# Editing an antibody against a Bacteroidales amidase

The target is an N-acetylmuramoyl-L-alanine amidase from Bacteroidales: MRAFSFFAAFVFAYMASANPPLVIDYTSRVHLGYHAKPSRNVDIIVIHSTRCLDGDPYDVKCAIEVFQHYKVASHYMIDRQGNIYRLVAEKDIAYQAGRSVLPQNGRKMLNGSSIGIELLNSPTDPPTELQYKALAELVKDIKSRYPIKYIVGHNDIAPKRKTDPWLFDWQKFNSLIK

The starting binder is an antibody Fv: VH: QVQLTESGPGLVAPSQSLSITCTVSGFSLTSYAVHWVRQPPGKGLEWLVVILSDGTTYYNSALKSRLSISKDNSKSQVFLKMNSLQTDDTAMYYCARDGNDFYWGQGTTLTVSS VL: DIELTQSPATLSVTPGDSVSLSCRASQSVDDLLHWYQQKSHESPRLLIKYISISVSGIPSRFSGSGSGTDFTLSINSVETEDFGMYFCQQQVTAKSTFGGGTKLEIK

Structure prediction before any mutation:
Amino acid sequence: MRAFSFFAAFVFAYMASANPPLVIDYTSRVHLGYHAKPSRNVDIIVIHSTRCLDGDPYDVKCAIEVFQHYKVASHYMIDRQGNIYRLVAEKDIAYQAGRSVLPQNGRKMLNGSSIGIELLNSPTDPPTELQYKALAELVKDIKSRYPIKYIVGHNDIAPKRKTDPWLFDWQKFNSLIK
Amino acid sequence: QVQLTESGPGLVAPSQSLSITCTVSGFSLTSYAVHWVRQPPGKGLEWLVVILSDGTTYYNSALKSRLSISKDNSKSQVFLKMNSLQTDDTAMYYCARDGNDFYWGQGTTLTVSS
Amino acid sequence: DIELTQSPATLSVTPGDSVSLSCRASQSVDDLLHWYQQKSHESPRLLIKYISISVSGIPSRFSGSGSGTDFTLSINSVETEDFGMYFCQQQVTAKSTFGGGTKLEIK
Repeated sequence: MRAFSFFAAFVFAYMASANPPLVIDYTSRVHLGYHAKPSRNVDIIVIHSTRCLDGDPYDVKCAIEVFQHYKVASHYMIDRQGNIYRLVAEKDIAYQAGRSVLPQNGRKMLNGSSIGIELLNSPTDPPTELQYKALAELVKDIKSRYPIKYIVGHNDIAPKRKTDPWLFDWQKFNSLIK
Repeated sequence: QVQLTESGPGLVAPSQSLSITCTVSGFSLTSYAVHWVRQPPGKGLEWLVVILSDGTTYYNSALKSRLSISKDNSKSQVFLKMNSLQTDDTAMYYCARDGNDFYWGQGTTLTVSS
Repeated sequence: DIELTQSPATLSVTPGDSVSLSCRASQSVDDLLHWYQQKSHESPRLLIKYISISVSGIPSRFSGSGSGTDFTLSINSVETEDFGMYFCQQQVTAKSTFGGGTKLEIK
């Protein structure tokens, strides 16, 4: 990051936010489903799990290539070491929720109003402590910029289709973002 | 060069207990889960139990009262115990590393016979 | 535990026939559904992983499809070496259960 850290600290202090997490920007390298927007209203965060389908399941480039092949997306991916990658700009719509319904109120078409975050993990390998920390920091930063009302798993909004996030400890996560 | 090798007693009397060891190489038990699966002669595969990298365990619900799994990370060994053996516990017993797909051991035969 | 129900239990065919084997899950298994072949007196052999990805060295006549809870293994133009048992497996939970199998036999 080529940030003027001193200047950035003044800006973030005015917004009552802690230091934003370090994010590795891959938006110029990923050409996944988007609808470019000048802005949009976001009130949902959807948490996902994914992995590469061959070789090292946690290879970040491979996991992104899987998204490219299946023409799906998410805004962020968090690797096993807690590094955060931005894949789609937050203002743009990522095709990450699919056919889905918000259980709290029956709302559909959730891609348009949500930010998707992918954890690299598996059904037998829970997110790491570094991943929980990075996720919590990222979610707090997103909440400082958007009026987030719902934080849900992909399986919560598409229970007949999806099972992720795998082995996700909601109690631990909720305590970290308090 | 991932490898899993099962070793067990071969023949056991009914009502006795089974103890089978899976010795692994080419990967760490702190990084991968290991499963046990059995196959009775002429029948299908039956998943038994898994131990995760962090030591968490999940059991086949129908067999849970008779099964236990443990491991020794430093010795690269996973241990299966099964109590109250009956003749229908006769099977090939496999251990397998989890991952994108299972990486199987070659299996060891258990015969439960009076 | 997630149950996988395979049908039919037995499928009798002549070499050259094309067939479809069904696997149905008691709940969603996402895309974490695999197919194995097992010939008599042999260990299981992985054919298809993640619904439709062929394992290296598997003949192109084998293909997989499906989503959610309903999955199909297709064999186009069955060859004599294809006779044996076929199993589906789910990996969506830590309890990686198997289907009961379909026996493919010569008519």

The site consists mostly of target loops. One presents Arg51, Leu53 and Asp54, another Pro123 and Thr124, and a third runs from Pro159 to Leu167, including the basic stretch Lys160, Arg161 and Lys162.

HC and LC mark the antibody's heavy and light chains, each numbered sequentially; residues without a chain label belong to the target. All structures and outcomes here come from computation, not measurement. Each candidate is compared with the parent, the best design so far.

## Aspartate in place of LC Tyr50

Q: What does aspartate in place of LC Tyr50 do in CDR-L2?

A: The candidate scores far below the parent. The tyrosine hydrogen-bonds to Arg51 and lies against both Arg51 and Leu53. Aspartate might seem a natural partner for arginine, but it lacks the ring's reach and packing surface. That explanation is tentative, because the candidate cannot be placed reliably on the target.

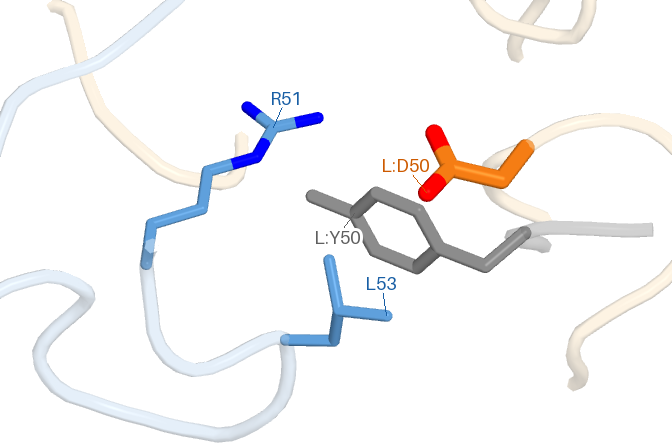
Aspartate in place of LC Tyr50, with the old side chain gray, the new one orange, and target Arg51 and Leu53 blue. Throughout, dashed lines are the polar contacts of just the one model drawn; some don't hold up in repeat predictions, and the text doesn't count them.

## Asparagine in place of LC Asp31

Q: How does asparagine in place of LC Asp31 fare in CDR-L1?

A: It is predicted to bind far better and becomes the parent. The aspartate has no stable contact, the asparagine only grazes Leu53, and LC Tyr50 stops packing against Arg51. Removing a negative charge may help, but the contacts do not explain so large a gain.

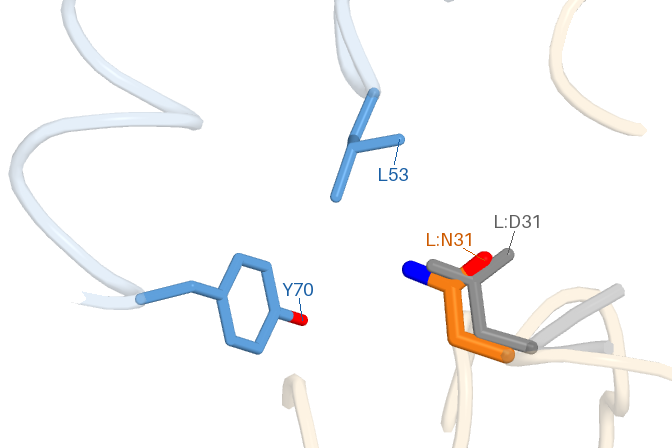
Asparagine in place of LC Asp31, with target Leu53 and Tyr70.

## Asparagine in place of HC Asp54

Q: What follows from asparagine in place of HC Asp54, in CDR-H2?

A: Predicted binding is about the same, so the parent stays. This peripheral position goes from no lasting contact to a faint touch on Pro126, while HC Asn100 loses its packing against target Asp54.

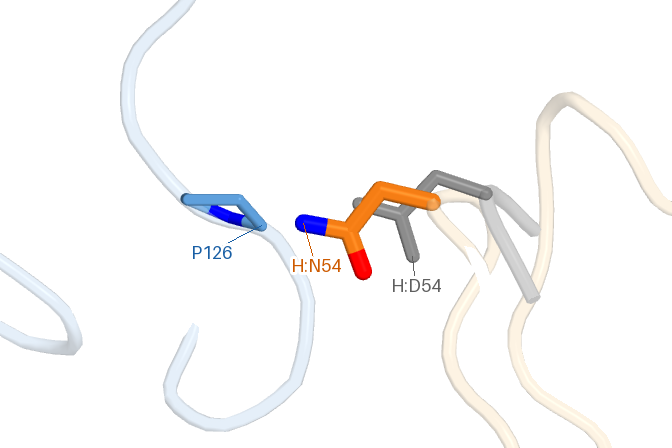
Asparagine in place of HC Asp54, with target Pro126.

## Alanine in place of LC Val92

Q: How does alanine in place of LC Val92, in CDR-L3, compare?

A: It scores above the parent and is carried forward. Alanine rests against Thr163 just as valine does, and LC Ser28 gains packing against Lys160. The smaller side chain may let the light chain settle more closely against this loop.

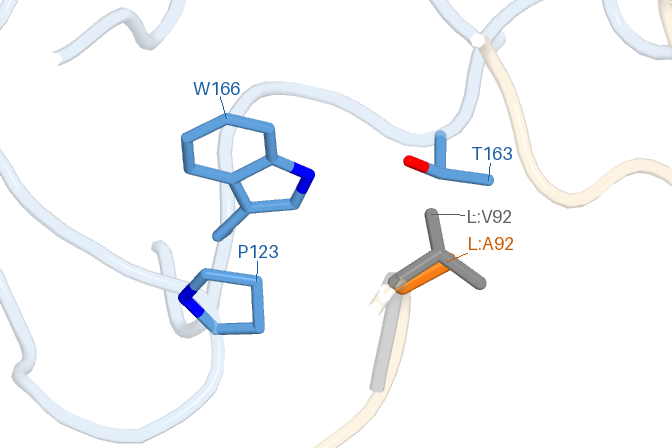
Alanine in place of LC Val92, with target Pro123, Thr163 and Trp166.

## Tryptophan in place of LC Asp30

Q: What happens with tryptophan in place of LC Asp30, in CDR-L1?

A: Predicted binding is far worse. The aspartate, though close to the like-charged Asp164, forms a salt bridge with Lys162 and packs against Lys162 and Thr163. Tryptophan merely brushes Arg161 and Lys162, and LC Leu32 loses its packing against Pro123. New contacts elsewhere, including hydrogen bonds to Arg51 and Thr163, apparently cannot make up for trading a charge pair for bulk.

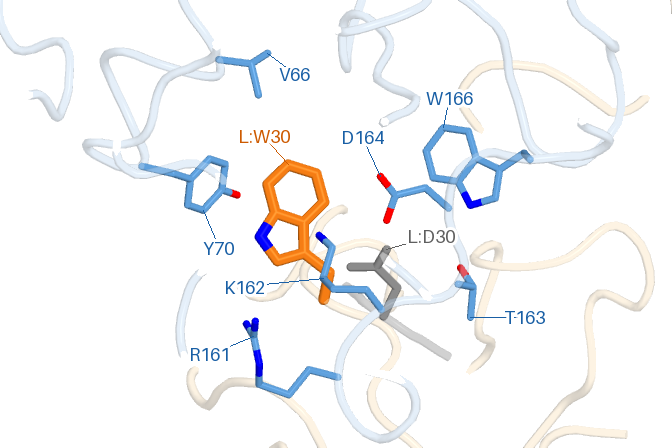
Tryptophan in place of LC Asp30, with target residues including Arg161, Lys162, Thr163 and Asp164.

## Asparagine in place of HC Asp54, tryptophan in place of HC Gly99

Q: What comes of pairing asparagine in place of HC Asp54 with tryptophan in place of HC Gly99, in CDR-H3?

A: The pair is predicted to bind better, and both edits join the parent. Glycine's backbone hydrogen bond to Arg51 gives way to tryptophan packing against Asp56 and Pro57, while HC Asn54 again skims Pro126. LC Ile53 gains packing against Leu53, and HC Asn100 loses a hydrogen bond to the backbone of target Asp54.

Aromatic rings sit well against proline, and the asparagine alone makes little difference in an earlier parent. Tryptophan is thus the likelier contributor, though it is not tested alone.

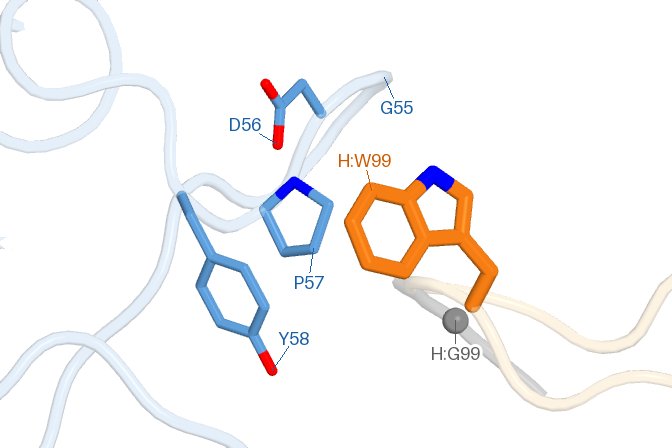
Tryptophan in place of HC Gly99, with target Gly55, Asp56, Pro57 and Tyr58.

## Tryptophan in place of LC Tyr50

Q: Where does tryptophan in place of LC Tyr50 land?

A: It scores below the parent. The larger ring packs against Arg51 and Leu53 and hydrogen-bonds to the Leu53 backbone. However, Arg51 loses its hydrogen bonds from both the tyrosine and LC Gln91, which suggests that covering this arginine is no substitute for bonding to it.

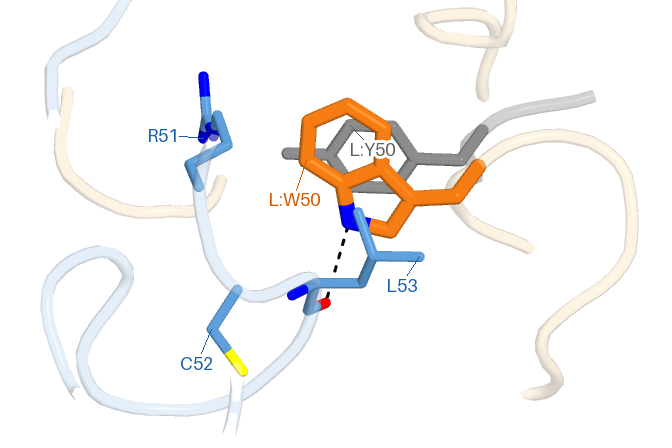
Tryptophan in place of LC Tyr50, with target Arg51, Cys52 and Leu53.

## Valine in place of LC Tyr50

Q: What about valine in place of LC Tyr50?

A: This candidate is predicted to bind worse. Valine keeps the hydrophobic contact with Leu53 but has no hydroxyl to offer Arg51, a likely cost. LC Leu32 also loses its packing against Pro123, and HC Asp101 ends up near target Asp54, another negative charge.

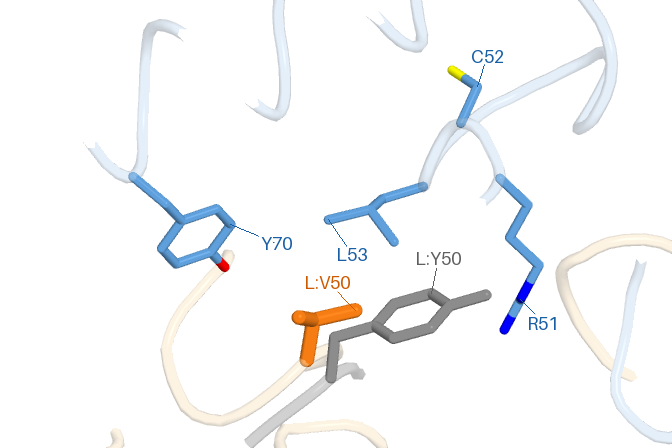
Valine in place of LC Tyr50, with target Arg51, Cys52, Leu53 and Tyr70.

## Glutamate in place of LC Tyr50

Q: How does glutamate in place of LC Tyr50 do?

A: The edit scores below the parent. Glutamate lies against Leu53 but forms no salt bridge to replace the hydrogen bond to Arg51. HC Asn100 gains a bond to the Leu53 backbone but stops packing against Pro57, as LC Leu32 does against Pro123. Opposite charge seems insufficient without suitable geometry.

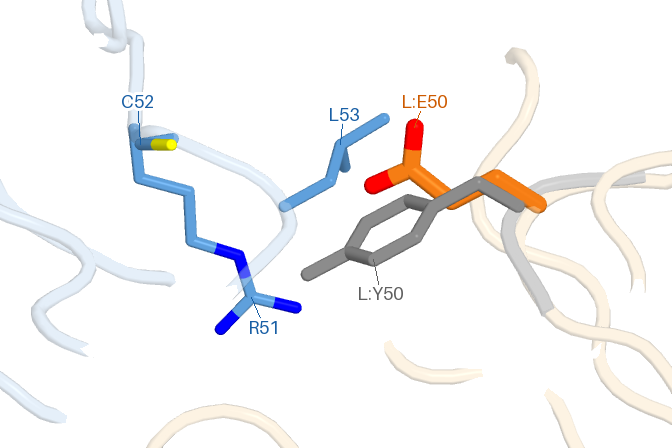
Glutamate in place of LC Tyr50, with target Arg51, Cys52 and Leu53.

## Threonine in place of LC Asp30

Q: What is the effect of threonine in place of LC Asp30?

A: Binding is predicted to be worse. Threonine still packs against Lys162 and removes the negative charge near Asp164, but the salt bridge goes, as does LC Leu32's packing against Pro123. Together with the tryptophan result here, this suggests the bridge is worth more than the nearby repulsion costs.

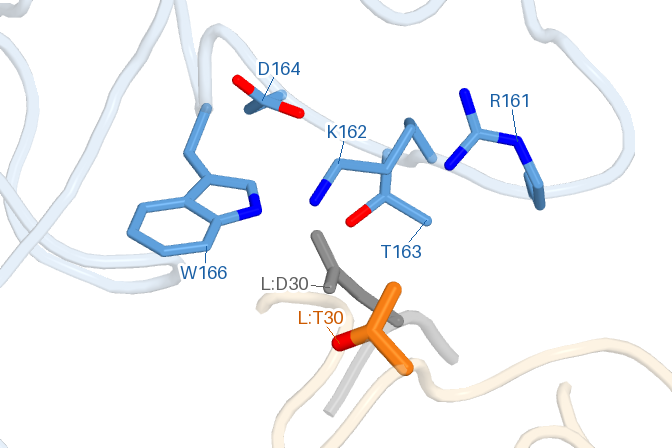
Threonine in place of LC Asp30, with target Arg161, Lys162, Thr163, Asp164 and Trp166.

## Serine in place of LC Ala94

Q: How does serine in place of LC Ala94 fare in CDR-L3?

A: It scores about level with the parent and is not kept. Alanine lightly touches Pro123 and Thr124, whereas serine hydrogen-bonds to the Pro123 backbone. The new bond may only repay the cost of taking a hydroxyl out of water.

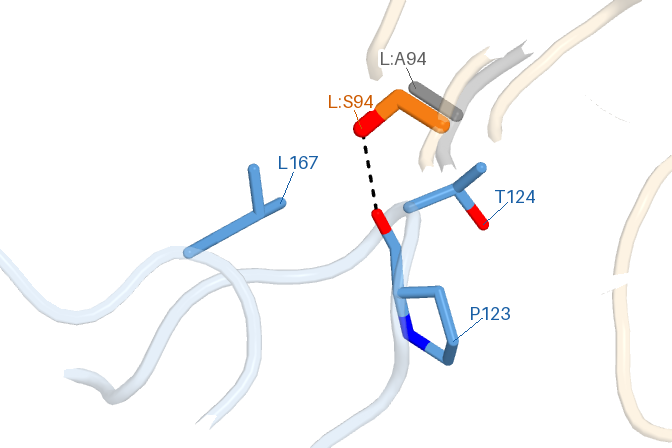
Serine in place of LC Ala94, with target Pro123, Thr124 and Leu167.

## Phenylalanine in place of LC Leu32, leucine in place of LC Gln91

Q: What do phenylalanine in place of LC Leu32 (CDR-L1) and leucine in place of LC Gln91 (CDR-L3) do together?

A: The candidate is predicted to bind worse. Phenylalanine keeps the packing against Pro123 and Trp166 and adds Arg51. The new leucine gives up glutamine's hydrogen bond to Arg51 and scarcely reaches Pro123, while HC Asn100 loses its packing against Pro57. The missing bond is a plausible cause, but the edits' effects cannot be separated.

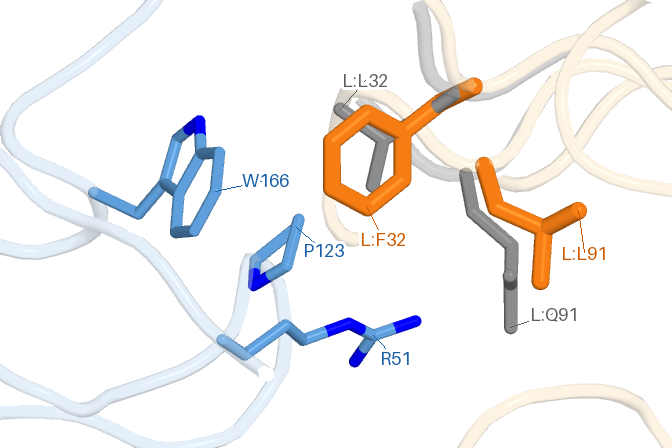
Phenylalanine in place of LC Leu32 and leucine in place of LC Gln91, with target Arg51, Pro123 and Trp166.

## Glutamine in place of HC Asp98, arginine in place of LC Ser28

Q: What results from glutamine in place of HC Asp98 (CDR-H3) plus arginine in place of LC Ser28 (CDR-L1)?

A: Together they score below the parent. Glutamine preserves aspartate's hydrogen bond and packing with Thr124. Arginine trades serine's bond to the Arg161 backbone for bonds to the Pro159 and Lys162 backbones, and covers more of that loop.

Elsewhere, Arg51 gains a hydrogen bond from LC Asn31 but loses those from LC Tyr50 and LC Gln91, and HC Asp101 nears target Asp54. These shifts may outweigh the added contacts, though neither edit can be singled out.

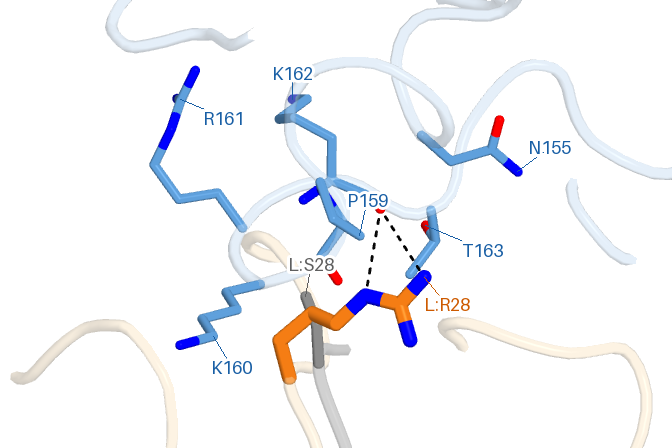
Arginine in place of LC Ser28, with target Asn155 and Pro159 through Thr163.

## Alanine in place of HC Asp98

Q: How does alanine in place of HC Asp98 compare?

A: It scores far below the parent. Aspartate hydrogen-bonds to Thr124 and packs against it, whereas alanine makes no consistent contact. HC Asn100's packing against Pro57 and LC Gln91's bond to Arg51 also disappear, so the aspartate may help position the wider interface.

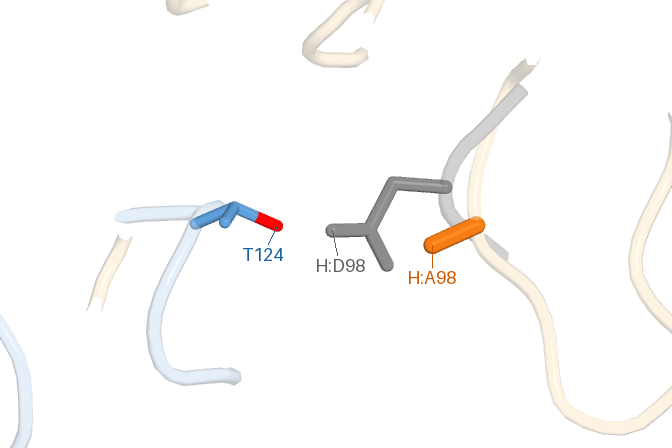
Alanine in place of HC Asp98, with target Thr124.

## The resulting design

The best design overall is: VH: QVQLTESGPGLVAPSQSLSITCTVSGFSLTSYAVHWVRQPPGKGLEWLVVILSNGTTYYNSALKSRLSISKDNSKSQVFLKMNSLQTDDTAMYYCARDWNDFYWGQGTTLTVSS VL: DIELTQSPATLSVTPGDSVSLSCRASQSVDNLLHWYQQKSHESPRLLIKYISISVSGIPSRFSGSGSGTDFTLSINSVETEDFGMYFCQQQATAKSTFGGGTKLEIK

It carries asparagine in place of LC Asp31, alanine in place of LC Val92, asparagine in place of HC Asp54 and tryptophan in place of HC Gly99. It is predicted to bind far better than the start, with a confidently modelled interface.

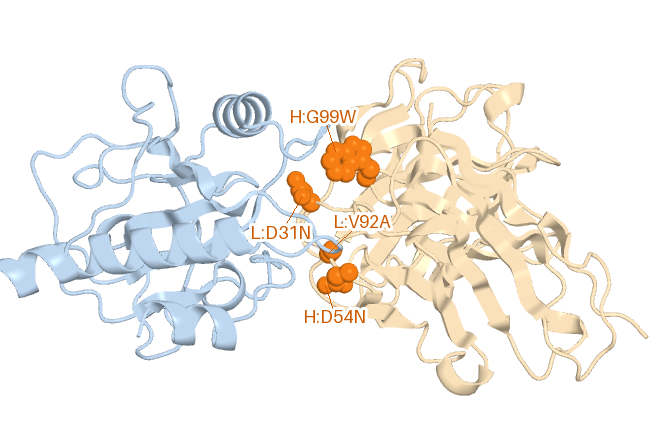
The whole final complex, with the target pale blue, the binder pale orange and side chains that differ from the start as orange spheres.

## What this target wants

The predictions favor specific polar partners on each target loop: tyrosine at LC 50 and probably glutamine at LC 91 for Arg51, aspartate at LC 30 for Lys162, and a hydrogen-bonding side chain such as aspartate at HC 98 for Thr124. HC Asn100 also bonds to the target backbone, and LC Lys49 pairs with target Asp54, though neither is tested by an edit.

Around these, the favored design packs HC Trp99 against Pro57, LC Leu32 against Pro123 and Trp166, LC Ile53 against Leu53, and HC Leu52 against Thr124. The predictions also prefer neutral asparagine at LC 31 and small alanine at LC 92.

They argue against replacing LC Tyr50, even with an acid or a larger ring, giving up the Lys162 salt bridge, or trimming HC Asp98 to alanine. Extra contacts are not expected to improve binding when they come at the expense of these polar anchors.